# Reading a minibinder's interface with a type 1 fimbrial protein

The target is a type 1 fimbrial protein, from the family that builds hair-like fibres on bacterial surfaces.

Target sequence: MKKIIVLAVSLAGYASLGTANAASTGQIQFVGEITGATCNATVNGTSNATVTLPTVSNSQLQSAGNTAGKTSFTIELSECTALGAMTQGSAFFESGSAVNIATGRLKNTAPTNAASNVTLQLRDASSDAAIKVGDSTQTTSNTYVNLPTTAGGKAQLPYTVEYYAENAVTAGKVNSSVVYSIQYK

The site runs between target strands and into the surrounding loops. Our 67-residue minibinder lays a strand along it, with a loop at either end and a helix alongside.

Starting binder sequence: QEFDSKTAIIFFYAFVLDDGDGNGDSDSDSDRDSDSDSDRRRRRAEEEFEAYMSEQRSEFERQRARQ

Computed backbone of the complex, before any changes:
């Protein structure tokens, strides 16, 4: 009794996956630069400050795009070192868990009794342009100021924050936060 | 364009009230002081914000330490 040679079955080794995977390829180029330049940055005289918005009625915030409670704050730069050839600075508001990536607005992260459908909009106070937090457009759209070059000199970066209605806002707490760094040119 | 390696955090505290068009009573018990009820909610919110801020500051510092 001759066993048929199983070698004819080994043809399946180069089968025969008839599906071509037309993999699209693309490349993302990451470009950036870190400096040894640094300034001391404070808001209301501290590095980890609180900005308090006025209490508002939700009657002002019943439709998407309504705003209220526009409040100014200033990031103050001082004691700048190792600037080299750089003469200007601006804030870069970083993405994070409190940031809606699509809109760049700050989410309400209050843990209890949170107001619904409300975010916080940051703006450049000089231009009144909306700041898209976490977005690289801040490298060109945010206002730059001249950096202090003398001992005791200060520079000020003016911003505003306001309630922004994503839809009809409900009453409650609004808490949020944003991380920032200083960008130089 | 160059970036500073130092970061800082800003906390935002805010509160939204009802417009006040509800019933004439400010809550389910007798209407004794609707301004006092609003003030209690605000003070409670401030206390809860301190706890929130403390937690967020701790998380921020942990993330910085890992860098």
């Amino acid at each position: 009794m001759k066993k048929i040679i199983v070698l004819a079955v080994s043809l399946a080794g180069y089968a025969s996956l008839g599906t071509a995977n037309a993999a699209s390829t693309g490349q993302i180029q990451f470009v950036g630069e870190i400096t040894g330049a640094t300034c001391n940055a404070t808001v209301n005289g501290t590095s980890n400050a609180t900005v308090t918005l006025p209490t508002v009625s939700n009657s002002q915030l019943q439709s998407a795009g309504n705003t209220a409670g526009k409040t100014s704050f200033t990031i103050e730069l001082s004691e700048c070192t190792a600037l080299g050839a750089m003469t200007q600075g601006s804030a870069f508001f970083e993405s994070g868990s409190a940031v809606n990536i699509a809109t760049g607005r700050l989410k309400n992260t209050a843990p209890t009794n949170a107001a619904s459908n409300v975010t916080l909009q940051l703006r450049d106070a000089s231009s009144d342009a909306a700041i898209k937090v976490g977005d690289s457009t801040q490298t060109t759209s945010n206002t730059y100021v001249n950096l202090p070059t003398t001992a005791g000199g200060k520079a000020q970066l003016p911003y505003t924050v306001e309630y922004y209605a994503e839809n009809a806002v409900t009453a409650g707490k609004v808490n949020s936060s944003v991380v920032y760094s200083i960008q130089y040119k | 364009q160059e970036f500073d390696s130092k970061t800082a955090i800003i906390f935002f505290y805010a509160f939204v009230l009802d417009d006040g068009d509800g019933n004439g009573d400010s809550d389910s018990d007798s209407d004794r002081d609707s301004d006092s009820d609003s003030d209690r909610r605000r003070r409670r919110a401030e206390e809860e914000f301190e706890a929130y801020m403390s937690e967020q500051r701790s998380e921020f510092e942990r993330q910085r330490a890992r860098q």

All structures and outcomes here are computed predictions, untested by experiment. Each candidate carries one mutation and is compared with the parent, the best design so far.

## 1. Glu2→Lys

In the binder's opening loop, Glu2 hydrogen-bonds to target Thr35 and lies against Met86 and the negatively charged Glu33. How does Glu2→Lys affect the thermodynamic favourability of binding?

Prediction: It goes up, and this candidate becomes the parent. Lysine gives up the Thr35 hydrogen bond but forms a salt bridge with Glu33. Relief of charge repulsion probably explains the gain.

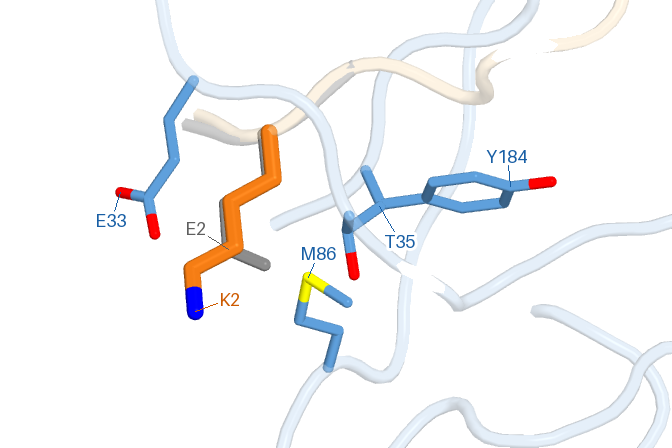
Glu2→Lys beside target Glu33, Thr35 and Met86, with the old side chain gray, the new one orange and target residues blue. Each close-up shows one of several predicted models, with close polar atoms joined by dashes; the text counts only contacts that most of the models share.

## 2. Phe11→Tyr

On the binder's strand, Phe11 pairs its backbone with target Ala49 and Val51 and touches Ser177. Does Phe11→Tyr improve binding, or is it a liability?

Prediction: Neither; it's neutral, so we keep Phe11. Tyrosine makes the same contacts, and its hydroxyl appears to find no partner.

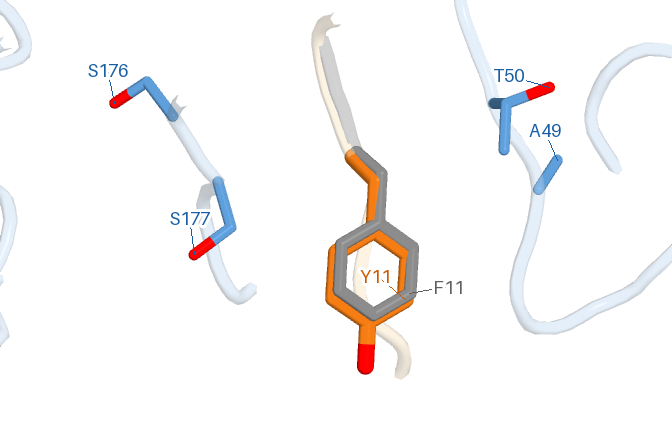
Phe11→Tyr near target Ala49, Thr50 and Ser177.

## 3. Tyr52→Trp

From the binder's helix, Tyr52 hydrogen-bonds to target Thr109 and leans on Asn175. Would you classify Tyr52→Trp as affinity-enhancing, affinity-reducing or neutral?

Prediction: Strongly affinity-enhancing, giving us a new parent. Tryptophan leaves Thr109, keeps Asn175 and reaches target Pro111 and Ser176. Its broader ring probably covers this surface well enough to outweigh the lost hydrogen bond.

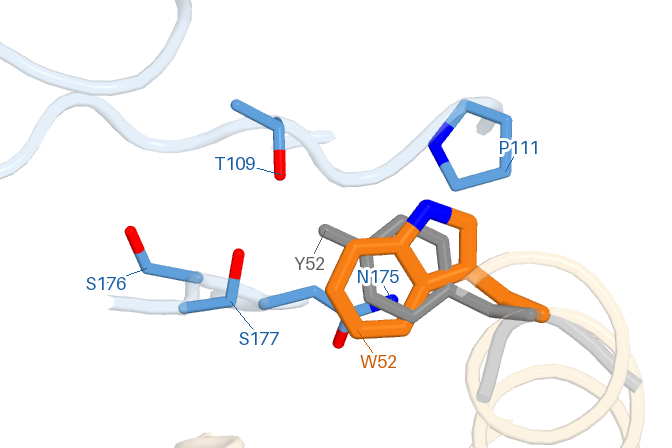
Tyr52→Trp among target Thr109, Pro111, Asn175 and Ser176.

## 4. Phe49→Trp

One helical turn away, binder Phe49 rests against target Thr50 and Asn175. Does Phe49→Trp reduce binding?

Prediction: Yes, it reduces it greatly, and Phe49 stays. Tryptophan touches the same residues, while binder Ile10 loses contact with target Val178. The extra bulk may disturb the neighbouring strand, though the contacts hardly explain so large a loss.

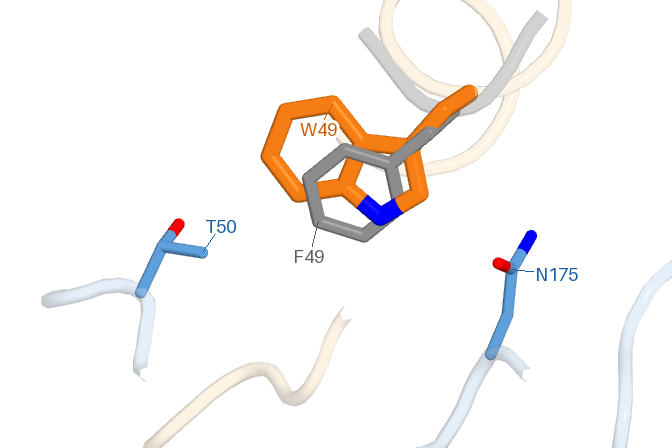
Phe49→Trp beside target Thr50 and Asn175.

## 5. Lys2→Tyr

The parent's Lys2 forms a salt bridge with target Glu33 and touches Thr35 and Met86. Is Lys2→Tyr likely to strengthen binding?

Prediction: No, it is probably neutral, and we retain lysine. Tyrosine keeps those neighbours without the salt bridge, and binder Gln1 gains a backbone hydrogen bond to Glu33. That bond may compensate, or avoiding a negative charge may matter more than supplying a positive one.

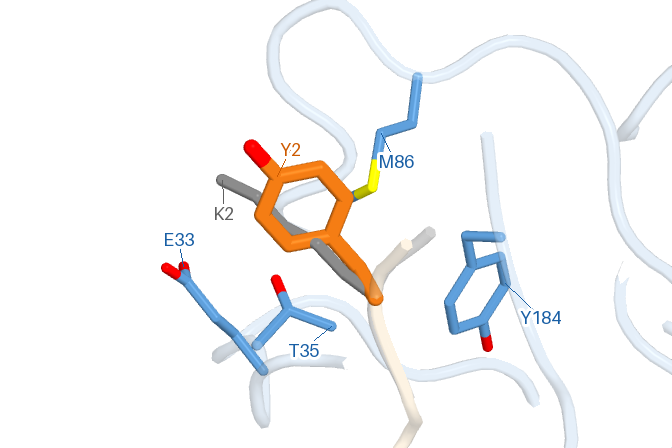
Lys2→Tyr with target Glu33, Thr35 and Met86.

## 6. Phe3→Val

Binder Phe3 nestles against target Gly32, Phe92 and Gln183, while its backbone bonds to Glu33 and Thr35. If we make Phe3→Val, do we lose affinity?

Prediction: Yes, affinity falls, so the parent stands. Valine preserves the backbone bonds but seems too short to reach the ring's partners. Binder Asp4 also loses its hydrogen bond to target Cys39.

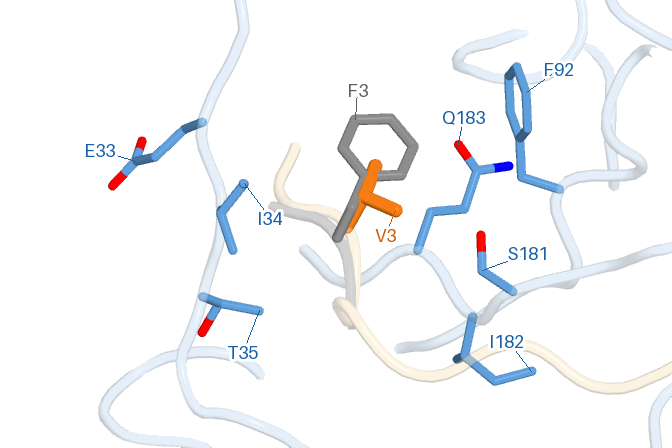
Phe3→Val near target Glu33, Thr35, Phe92 and Gln183.

## 7. Gln1→Met

At the binder's tip, Gln1 hydrogen-bonds to target Tyr144 and the backbone of Thr139. What does Gln1→Met do to the favourability of binding?

Prediction: It goes down, and Gln1 remains. Methionine touches both residues and adds target Lys185, but those hydrogen bonds disappear. Nonpolar contact is apparently a poor substitute here.

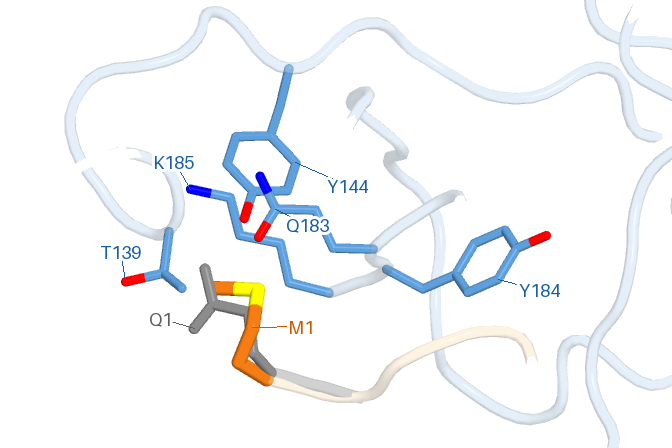
Gln1→Met beside target Thr139, Tyr144 and Lys185.

## 8. Asp4→Ser

In the same binder loop, Asp4 hydrogen-bonds to target Thr38, Tyr184 and the backbone of Cys39. Is Asp4→Ser an improvement or a liability?

Prediction: It's a liability, so we keep aspartate. Serine retains a backbone bond to target Ile182 and contact with Tyr184, but the other hydrogen bonds vanish. A short hydroxyl side chain probably cannot span the partners that a carboxylate can.

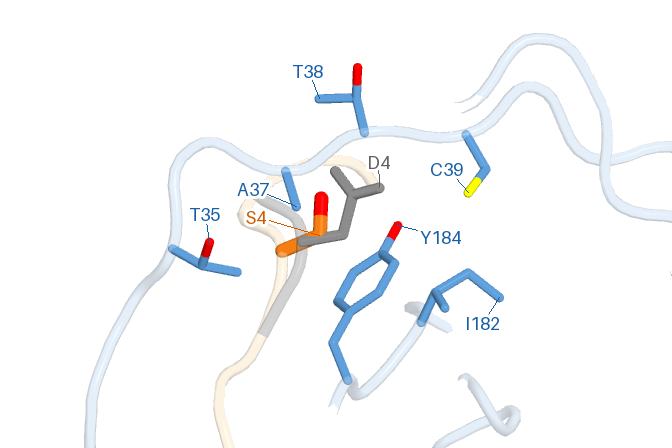
Asp4→Ser among target Thr38, Cys39, Ile182 and Tyr184.

## 9. Phe60→Val

Late in the binder's helix, Phe60 lies against target Val179. Should we class Phe60→Val as affinity-enhancing, affinity-reducing or neutral?

Prediction: Sharply affinity-reducing, and the parent is unchanged. Valine makes no lasting contact with the target, and binder Ile10 loses touch with target Val178. The ring's reach probably helps seat the helix.

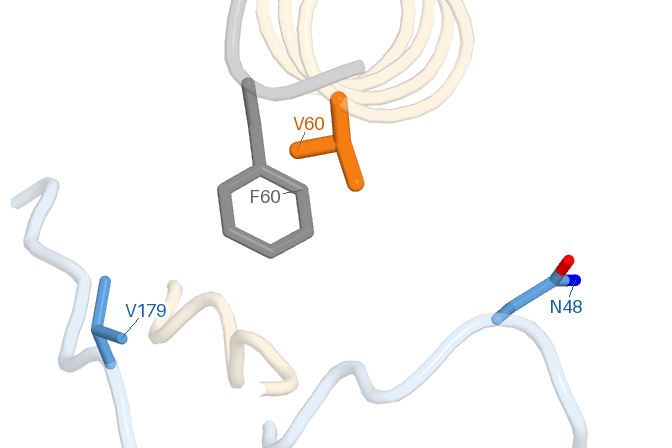
Phe60→Val near target Asn48 and Val179.

## 10. Lys6→Met

Just before the binder's strand, Lys6 donates a hydrogen bond to the backbone of target Cys39. Does Lys6→Met reduce binding?

Prediction: Yes, by a wide margin, so Lys6 stays. Methionine touches target Thr38 but lacks the amino group for that bond. Binder Gln1 also parts from target Thr139, and binder Lys2 from target Glu33, suggesting that Lys6 helps position the whole loop.

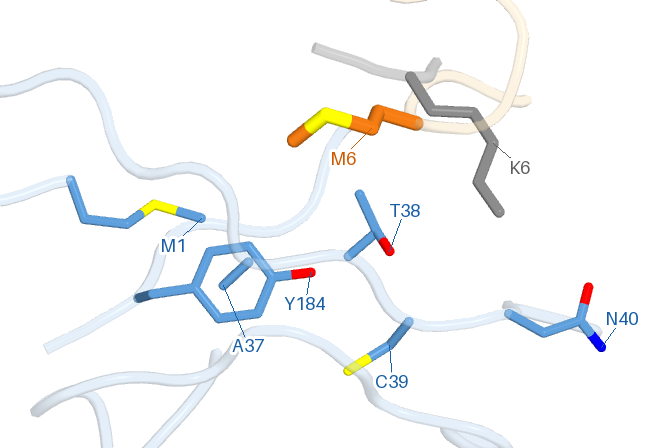
Lys6→Met beside target Thr38, Cys39 and Asn40.

## 11. Tyr13→Leu

In the parent's strand, Tyr13 engages the target only through backbone bonds to Val51 and Leu53. Is Tyr13→Leu likely to strengthen binding?

Prediction: No, it probably weakens it severely, and we keep tyrosine. Leucine preserves the pairing and even touches target Thr52, so the contacts do not explain the result. Perhaps the ring supports the binder's own structure.

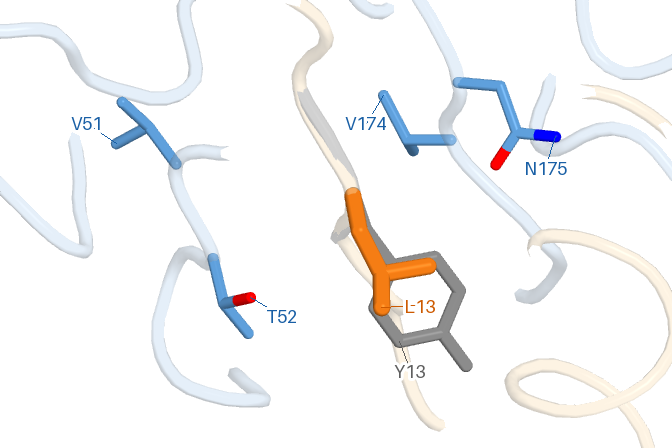
Tyr13→Leu near target Val51, Thr52 and Asn175.

## 12. Lys2→Trp

Binder Lys2 still pairs its charge with target Glu33, alongside Thr35 and Met86. If we make Lys2→Trp, do we lose affinity?

Prediction: Yes, affinity falls, and lysine remains. Tryptophan adds contact with target Ile34 and loses the salt bridge. Since tyrosine loses that bridge at no predicted cost, the bulkier ring is the likelier problem.

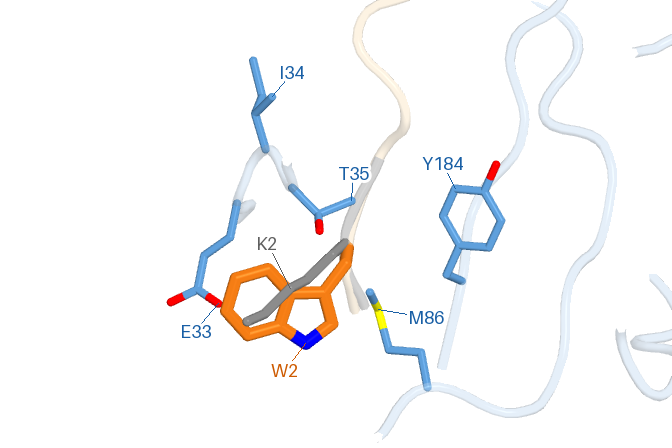
Lys2→Trp with target Glu33, Ile34, Thr35 and Met86.

## 13. Lys6→Phe

Recall that binder Lys6 hydrogen-bonds to the backbone of target Cys39. How is the favourability of binding affected by Lys6→Phe?

Prediction: It drops steeply, so the parent stands. Phenylalanine only grazes target Tyr180 and Ser181, and binder Gln1 and Lys2 lose the same contacts as with methionine. Both nonpolar replacements point to a need for lysine's polar tip.

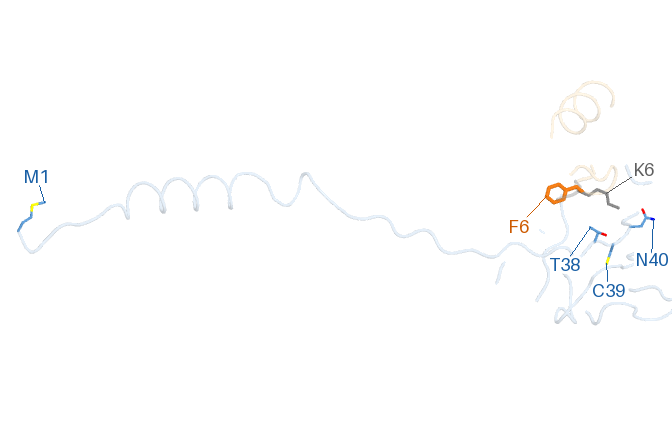
Lys6→Phe near target Thr38, Cys39 and Asn40.

## 14. Ala14→Pro

On the binder's strand, Ala14 tucks against target Leu53, Tyr163 and Val174, pairing its backbone with Val174. Does Ala14→Pro improve binding, or is it a liability?

Prediction: It's a major liability, and alanine stays. The modelled placement is too uncertain for us to read new contacts. Proline lacks an amide hydrogen and restricts the backbone, so it probably disrupts strand pairing.

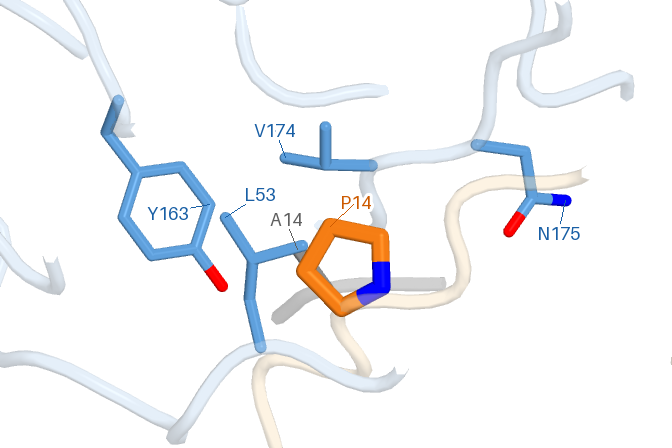
Ala14→Pro with target Leu53, Tyr163 and Val174.

## 15. Phe15→Tyr

Next along the binder's strand, Phe15 touches target Thr55, Gly172 and Lys173, while its backbone bonds to Val56 and Tyr163. Is Phe15→Tyr affinity-enhancing, affinity-reducing or neutral?

Prediction: Affinity-enhancing, and this candidate becomes the parent. The contacts are unchanged and leave the gain unexplained, although a hydroxyl may suit these fairly polar surroundings.

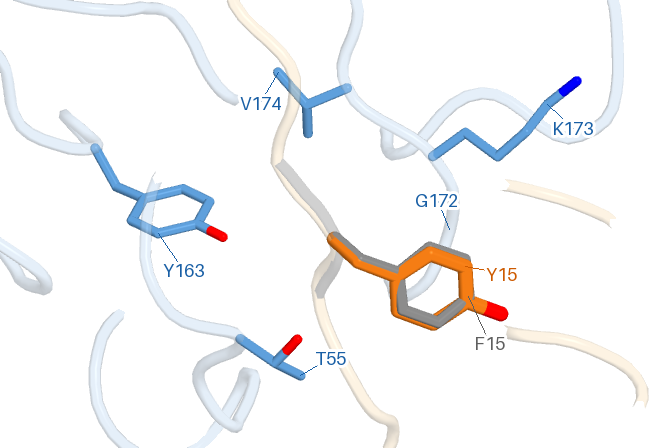
Phe15→Tyr beside target Thr55, Gly172 and Lys173.

## 16. Ala8→His

At the start of the binder's strand, Ala8 touches target Tyr180 and pairs with its backbone. Does Ala8→His reduce binding?

Prediction: No, binding holds, but without a gain we keep alanine. Histidine preserves the Tyr180 interactions and reaches target Ala41. There seems to be room here, with little reward for filling it.

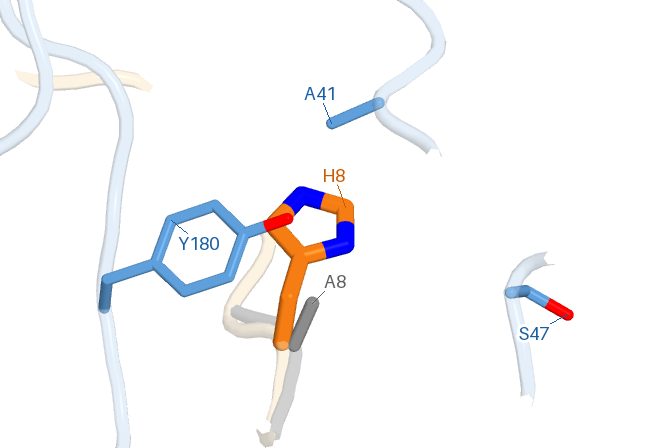
Ala8→His near target Ala41, Ser47 and Tyr180.

## What does this target want from a binder?

The best design combines Glu2→Lys + Tyr52→Trp + Phe15→Tyr. Its interface is modelled with confidence, and it is predicted to bind far better than the starting design.

Final binder sequence: QKFDSKTAIIFFYAYVLDDGDGNGDSDSDSDRDSDSDSDRRRRRAEEEFEAWMSEQRSEFERQRARQ

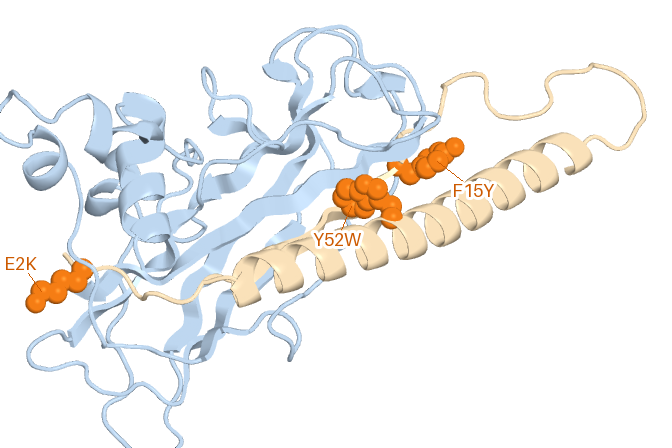
The whole final complex, with the target pale blue, the binder pale orange and the side chains of Lys2, Trp52 and Tyr15 as orange spheres.

The predictions favour an unbroken binder strand that pairs with target backbone on both sides. Binder Ile10, Phe12, Ala14 and Val16 supply nonpolar side chains to a largely hydrophobic groove, although of these only Ala14 is probed by mutation. Tyrosine is preferred to leucine at position 13 and to phenylalanine at 15, while position 8 tolerates histidine and 11 tolerates tyrosine.

In the binder's opening loop, the predictions favour hydrogen-bonding side chains at Gln1, Asp4 and Lys6, an aromatic ring at 3, and lysine or tyrosine at 2, facing target Glu33. On the helix, they favour tryptophan at 52, against target Pro111, and phenylalanine at 49 and 60.

The binder changes predicted to be worth avoiding are a negative charge at 2, tryptophan at 2 or 49, nonpolar replacements at 1 or 6, smaller side chains at 3, 4, 13 or 60, and proline within the strand at 14.